Side-chain substitutions in a minibinder directed at a Sphingobacterium peptidylprolyl isomerase

The target was a peptidylprolyl isomerase from Sphingobacterium, with the sequence: MINICLLAVTLLSISCQSNISNLKTKDYQAISNRDTAYLRLTKHDNFFYGHYLVNYGGSSKDSGEIRGNILGDTLKGDYFYYPRSGGVKKRSPFALLQKGSTLKLGTGSVMSFMDIPYYSPSIPINYDDVKFIFHEITTKN

The starting design was a 70-residue minibinder with the sequence: QTEEDEFFNPFDDDNLDLVAEYLKEKGAKTKEEVREVLEEIYKILGYYIYSEEILKAIVNRIYKYYKEKQ

Structure prediction before any mutation:
Amino acid sequence: MINICLLAVTLLSISCQSNISNLKTKDYQAISNRDTAYLRLTKHDNFFYGHYLVNYGGSSKDSGEIRGNILGDTLKGDYFYYPRSGGVKKRSPFALLQKGSTLKLGTGSVMSFMDIPYYSPSIPINYDDVKFIFHEITTKN
Amino acid sequence: QTEEDEFFNPFDDDNLDLVAEYLKEKGAKTKEEVREVLEEIYKILGYYIYSEEILKAIVNRIYKYYKEKQ
């Protein structure tokens, strides 16, 4: 009884941490040269949403929201953001490939239909030569 | 709690006028015709429709906008 209750409390403590992890929200960071990218990613069933920010050399940033679909190890959708150059909100395609515990930010051939930019389905998205490879981080701030 | 409905809609408010113009070009008049055109757009853009309920919600929102625009 007491050992079962202690295991239940321990499991509840693990479940509280697992519930935070079971919201399937994770934070990631990628660094390339002087640029740092931050990704807060929530997965829910067959879709994802979150926040994506790129700090360019510590002096300017793109920041905004991502959303899209999950198919296997691939996350594809949209990035809606306020660009570092200022001005109106912009939209770009957004694609991630999950490789183990990392996420590779893909680059594809951008097409447009009705002013909606998307990656051409006729040209494979490049995940081999990517600027950002995201690694999970712990955000304790 | 409406994130699933909004998630499966590839159009934001800035694109709704373009969607309405495309629907008019295609001659869509009924909700069923609007749905058919939207499914074509999703295929072009590579979006997935996972749920009939979500698709119906998106169609209803766009159809309402389209009729109000006309």

Binding was never measured, and every structure and outcome described here is a computational prediction.

Per the model, the first round's substitutions, I44Y in helix 3 of the binder and Y50Q in the following loop, probably impaired recognition of the target. In the starting design, Ile44 lay against target Phe113, and Tyr50 against target Asn46. The variant could not be placed reliably on the target, so its contacts were unknown, and neither substitution could be blamed individually. The starting design remained the parent sequence.

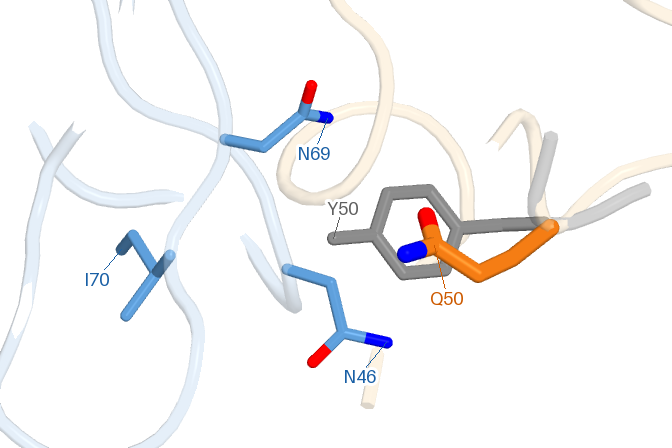
Y50Q near target Asn46, Asn69 and Ile70, with the variant superimposed on the earlier pose, the old side chain in gray, the new in orange and target residues in blue. Dashes in these pictures mark polar contacts in a single prediction; some don't hold up in repeat predictions, and the text doesn't count them.

The second round examined D12E, in the loop after helix 1, and predicted binding was enhanced by it. Binder Asp12 had rested against target Phe80. Glu12 kept that contact and added a salt bridge to target Arg67. Since both side chains carry the same charge, the gain probably came from reach, with the extra methylene group bringing the carboxylate within range of the arginine. D12E was carried forward.

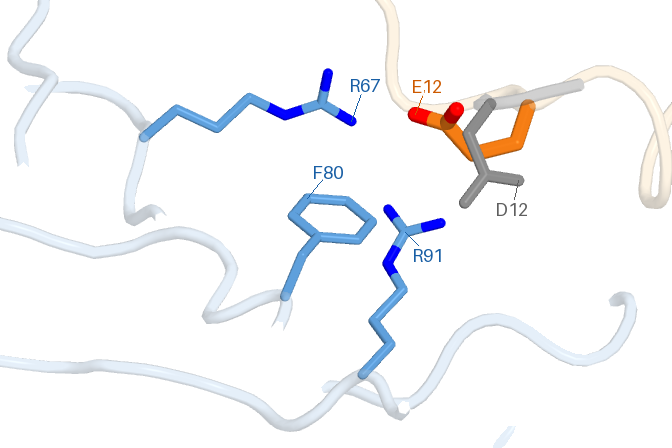
D12E beside target Arg67, Phe80 and Arg91.

Binding was next assessed for the L18M variant, which was predicted to bind about as strongly as the parent sequence. The binder shifted on the target, but Met18, in helix 2, met the same target residues as Leu18, namely Met114 and Asp115. Either of these similarly sized hydrophobic side chains appeared adequate here. Leu18 was retained.

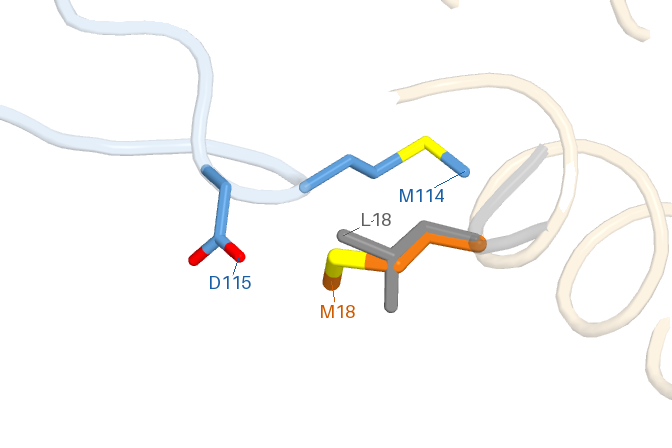
L18M with target Met114 and Asp115, the earlier binder superimposed on the new pose.

The substitution modeled in the fourth round was L45T, and it appeared to impair binding severely. Leu45, in helix 3 of the binder, had nestled among target Phe113, Ile116 and Tyr118, whereas the variant yielded no dependable bound arrangement. Threonine is shorter and bears a hydroxyl group, so it probably covered this hydrophobic patch poorly while bringing a polar group into it. The substitution was discarded.

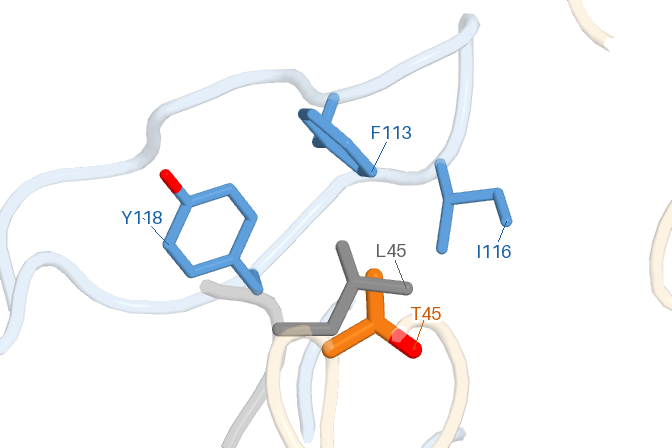
L45T facing target Phe113, Ile116 and Tyr118.

For F8M in helix 1 together with Y48D in the loop after helix 3, the computed verdict was improved binding. Binder Phe8 had touched target Phe47, but Met8 found no consistent partner. Binder Tyr48 had formed a backbone hydrogen bond to target Asn69, a residue that Asp48 only grazed. These diminished contacts did not explain the gain, and neither substitution was tested alone. Both entered the parent sequence.

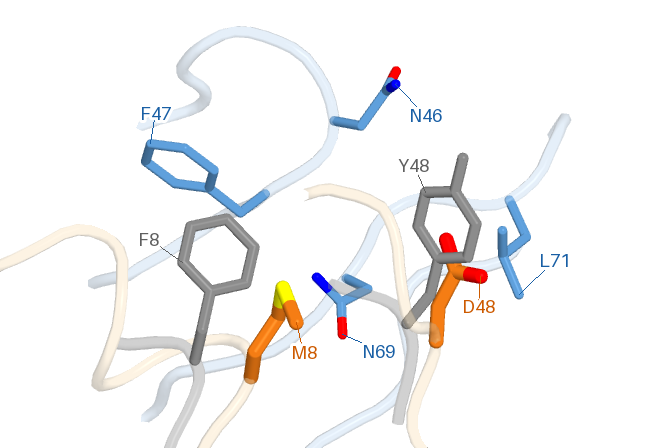
F8M and Y48D with target Asn46, Phe47, Asn69 and Leu71.

According to the prediction, I44M made the binder worse at holding the target. Both Ile44 and Met44 reached from helix 3 to target Phe113 and Tyr118, so no lost partner accounted for the decline. The stiffer, branched isoleucine may have fitted these aromatic rings at a lower cost in conformational freedom than the flexible methionine. Ile44 was kept.

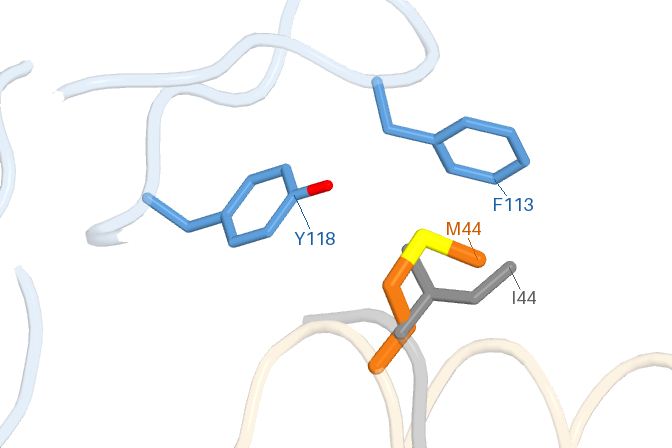
I44M against target Phe113 and Tyr118.

Per the model, F7A in helix 1 probably enhanced recognition of the target by a wide margin. Binder Phe7 had lain across target Phe47, Tyr49 and Arg67. Ala7 instead touched target Phe47 and Gly68 and formed a backbone hydrogen bond to target Asn69. Elsewhere, binder Glu3 came against target Tyr49, and binder Asp48 gained its own backbone hydrogen bond to Asn69. Removing the ring presumably let the helix settle closer to the target's strands, where its main chain could take part in binding. F7A was carried forward.

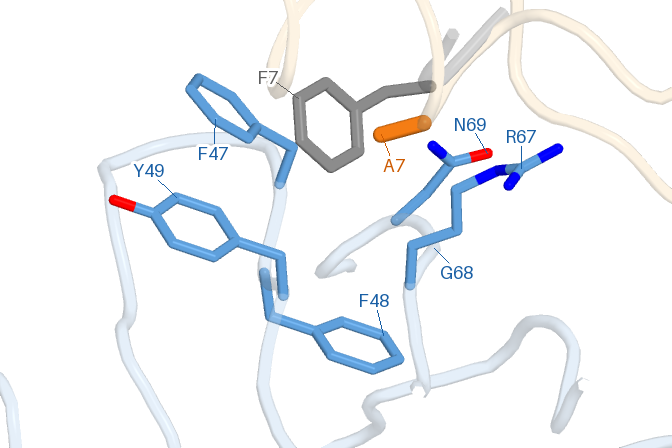
F7A beside target residues Phe47 to Tyr49 and Arg67 to Asn69.

The eighth round examined N60D, and modeled binding was essentially unaffected. Neither Asn60 nor Asp60, in helix 4 of the binder, made lasting contact with the target, so the added negative charge probably lay too far from the interface to matter. The parent sequence was unchanged.

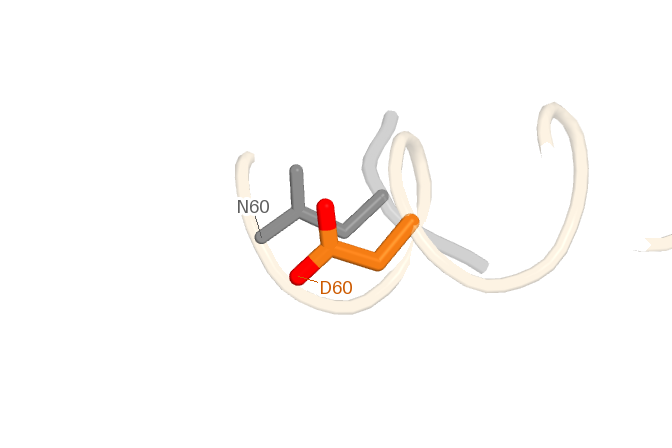
N60D, with no target residue near enough to be drawn.

When binding was assessed for the E3L variant, it was predicted to be about as strong as that of the parent sequence. Glu3 and Leu3, near the start of binder helix 1, each leaned on target Tyr49. The aliphatic part of glutamate may already have supplied what this contact required, leaving little for a more hydrophobic residue to add. Glu3 was retained.

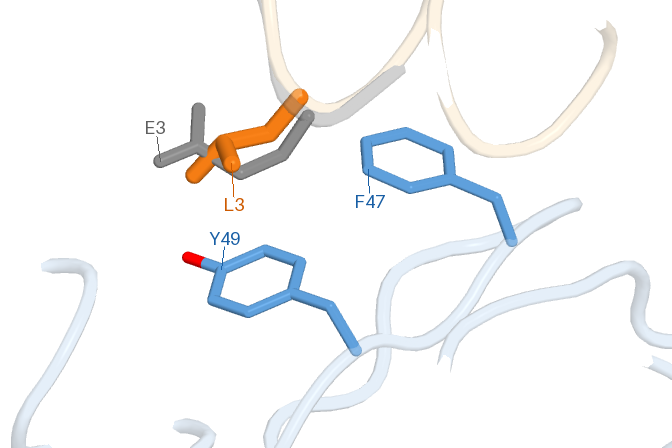
E3L near target Phe47 and Tyr49.

Modeled in the tenth round were E6G in helix 1 and E12Y in the adjoining loop, which together appeared to impair binding greatly. Binder Gly6 kept the backbone hydrogen bond to target Arg67 but lost the packing that Glu6 had provided against it. Binder Tyr12 hydrogen-bonded to Arg67 and lay against target Arg67, Phe80 and Arg91, but could not reproduce the salt bridge of Glu12. The backbone hydrogen bonds from binder Ala7 and Asp48 to target Asn69 also disappeared. The missing charge pair, a helix loosened by glycine, or both could have been responsible. Neither substitution was kept.

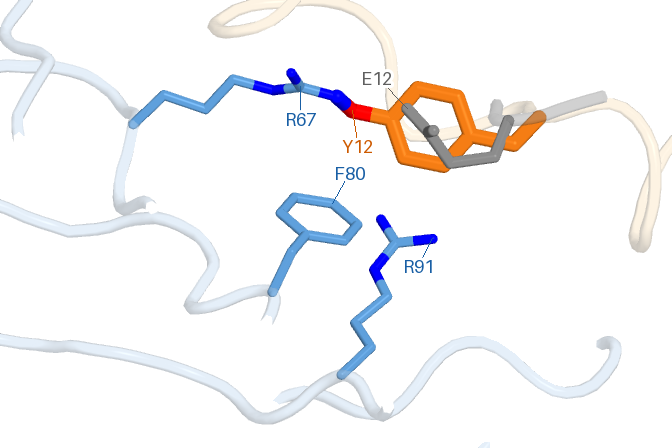
E12Y among target Arg67, Phe80 and Arg91.

For N9Q, the computed verdict was much poorer binding. Asn9, in the loop after binder helix 1, had made a backbone hydrogen bond to target Arg67, and with Gln9 the position of the binder became uncertain. A main-chain contact does not itself explain a side-chain preference. Asparagine often stabilizes turns in ways that glutamine cannot, however, and it may have held this loop in shape. Asn9 stayed.

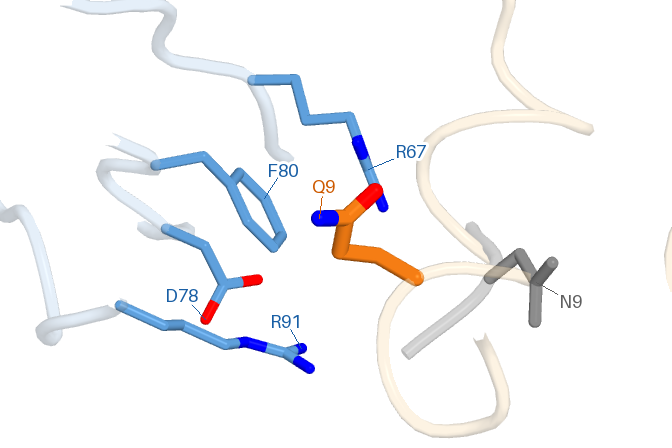
N9Q near target Arg67, Asp78, Phe80 and Arg91, the variant superimposed on the earlier pose.

According to the prediction, A7M made the binder far worse at holding the target. Met7 touched target Phe47, Tyr49 and Arg67, just as Phe7 once had, and gave up alanine's contact with target Gly68 and its backbone hydrogen bond to Asn69. Binder Glu6 also ceased to pack against target Arg67. That an aromatic and a flexible side chain both fared much worse than alanine pointed to bulk as the likely problem. Ala7 was retained.

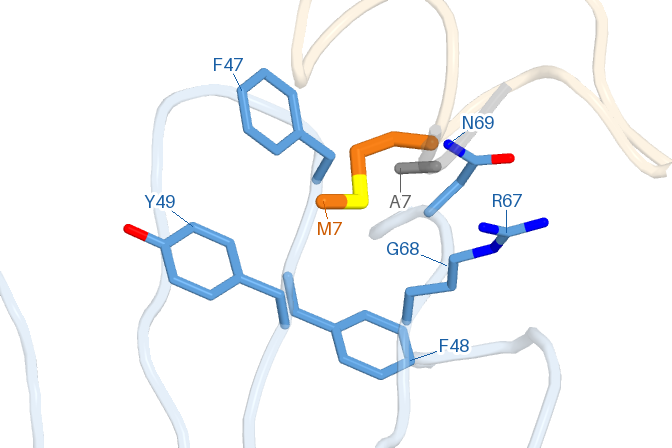
A7M beside target residues Phe47 to Tyr49 and Arg67 to Asn69.

Per the model, L18P probably impaired recognition of the target severely. Pro18 still touched target Met114 but lacked leucine's contact with Asp115. The effects spread, as binder Ala7 parted from target Gly68, binder Phe11 parted from target Ile116, and binder Glu12 lost its salt bridge to target Arg67. Since methionine had been tolerated here, the likely cause was distortion of helix 2 by proline, which cannot donate a helical hydrogen bond. The substitution was discarded.

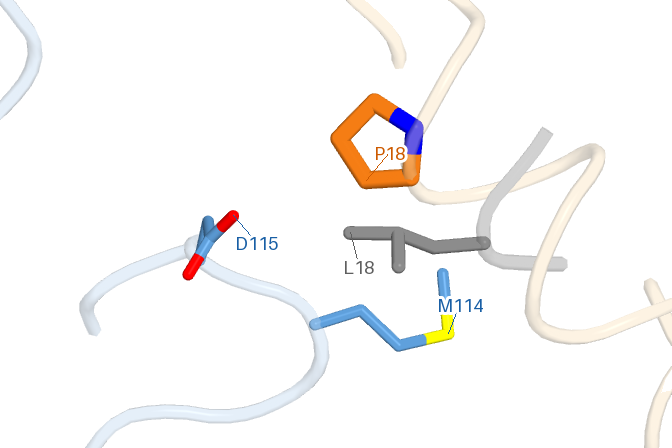
L18P with target Met114 and Asp115.

The fourteenth round examined L45I, and predicted binding was essentially unaffected. In this parent sequence, binder Leu45 contacted target Ile116 and Tyr118, and Ile45 reached Phe113 as well. Isoleucine shares threonine's branching at the beta carbon, so the earlier decline with L45T more plausibly reflected polarity or reduced size than branching. Leu45 was kept.

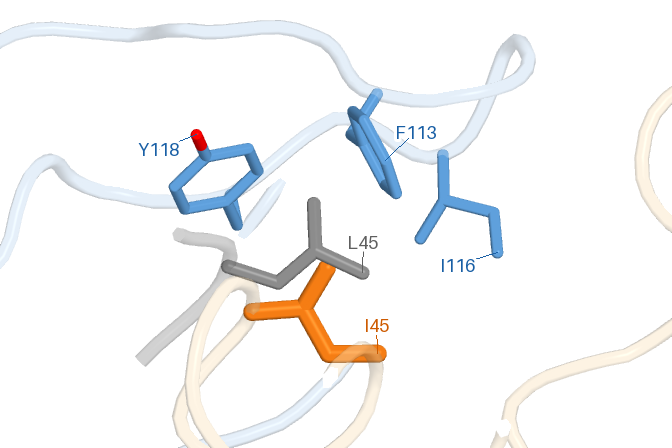
L45I facing target Phe113, Ile116 and Tyr118.

Binding was then assessed for the E12V variant, which was expected to bind far less strongly than the parent sequence. Binder Glu12 had paired with target Arg67 and rested on Phe80, whereas Val12 held no persistent contact and the binder adopted a different pose. Valine offers neither charge nor reach, which supported the inference that the salt bridge helped to position the binder. Glu12 remained.

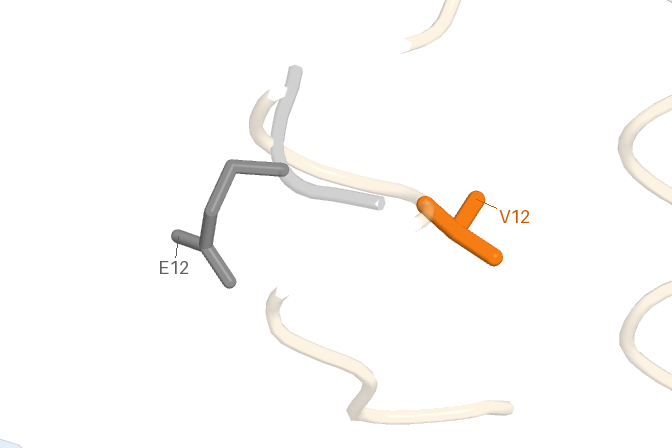
E12V, with the earlier binder superimposed on the new pose and no target residue near enough to be drawn.

According to the prediction, E6R in helix 1 made the binder better at holding the target. Arg6 preserved both the backbone hydrogen bond and the packing that Glu6 had made with target Arg67, and added a salt bridge to target Glu65. It also brought a positive charge close to Arg67, but the new attraction apparently outweighed that repulsion. E6R was carried forward.

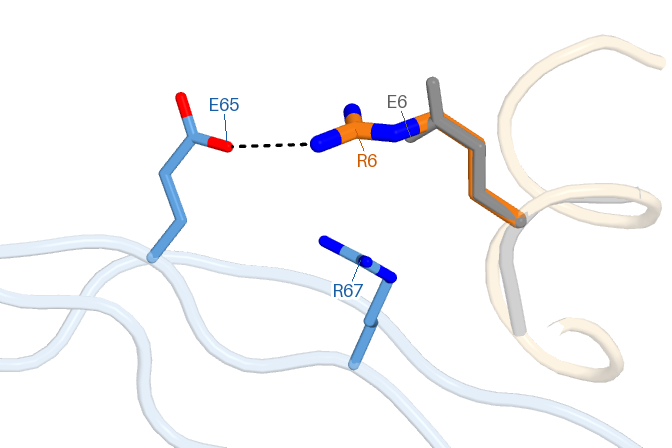
E6R with target Glu65 and Arg67.

The best design overall combined E6R, F7A, F8M, D12E and Y48D. It was predicted to bind far better than the starting design, with a confidently modeled interface, and had the sequence: QTEEDRAMNPFEDDNLDLVAEYLKEKGAKTKEEVREVLEEIYKILGYDIYSEEILKAIVNRIYKYYKEKQ

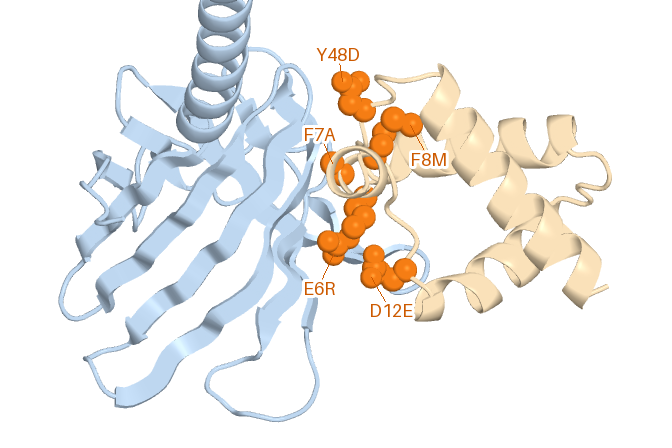
The whole final complex, with the target in pale blue, the binder in pale orange and side chains that differ from the start as orange spheres.

Taken together, the predictions favored a binder that covered the target's hydrophobic patch of Phe113, Met114, Ile116 and Tyr118, here mainly with binder Phe11, Leu18, Val19, Tyr22, Ile41, Ile44 and Leu45. Leucine or methionine served at position 18, and leucine or isoleucine at 45, while isoleucine was preferred to methionine at 44. Along the target's strands, they favored alanine at binder position 7, permitting a backbone hydrogen bond to target Asn69, glutamate at 12 to reach target Arg67, arginine at 6 to pair with target Glu65, and retention of binder Asn9. Binder Pro10, Asn15 and Tyr47 also hydrogen-bonded to target Arg91, although these positions were never varied. The predictions were indifferent to the substitutions tried at binder positions 3 and 60, but weighed heavily against bulk at 7, glutamine at 9, a short uncharged side chain at 12, proline at 18 and a small polar residue at 45.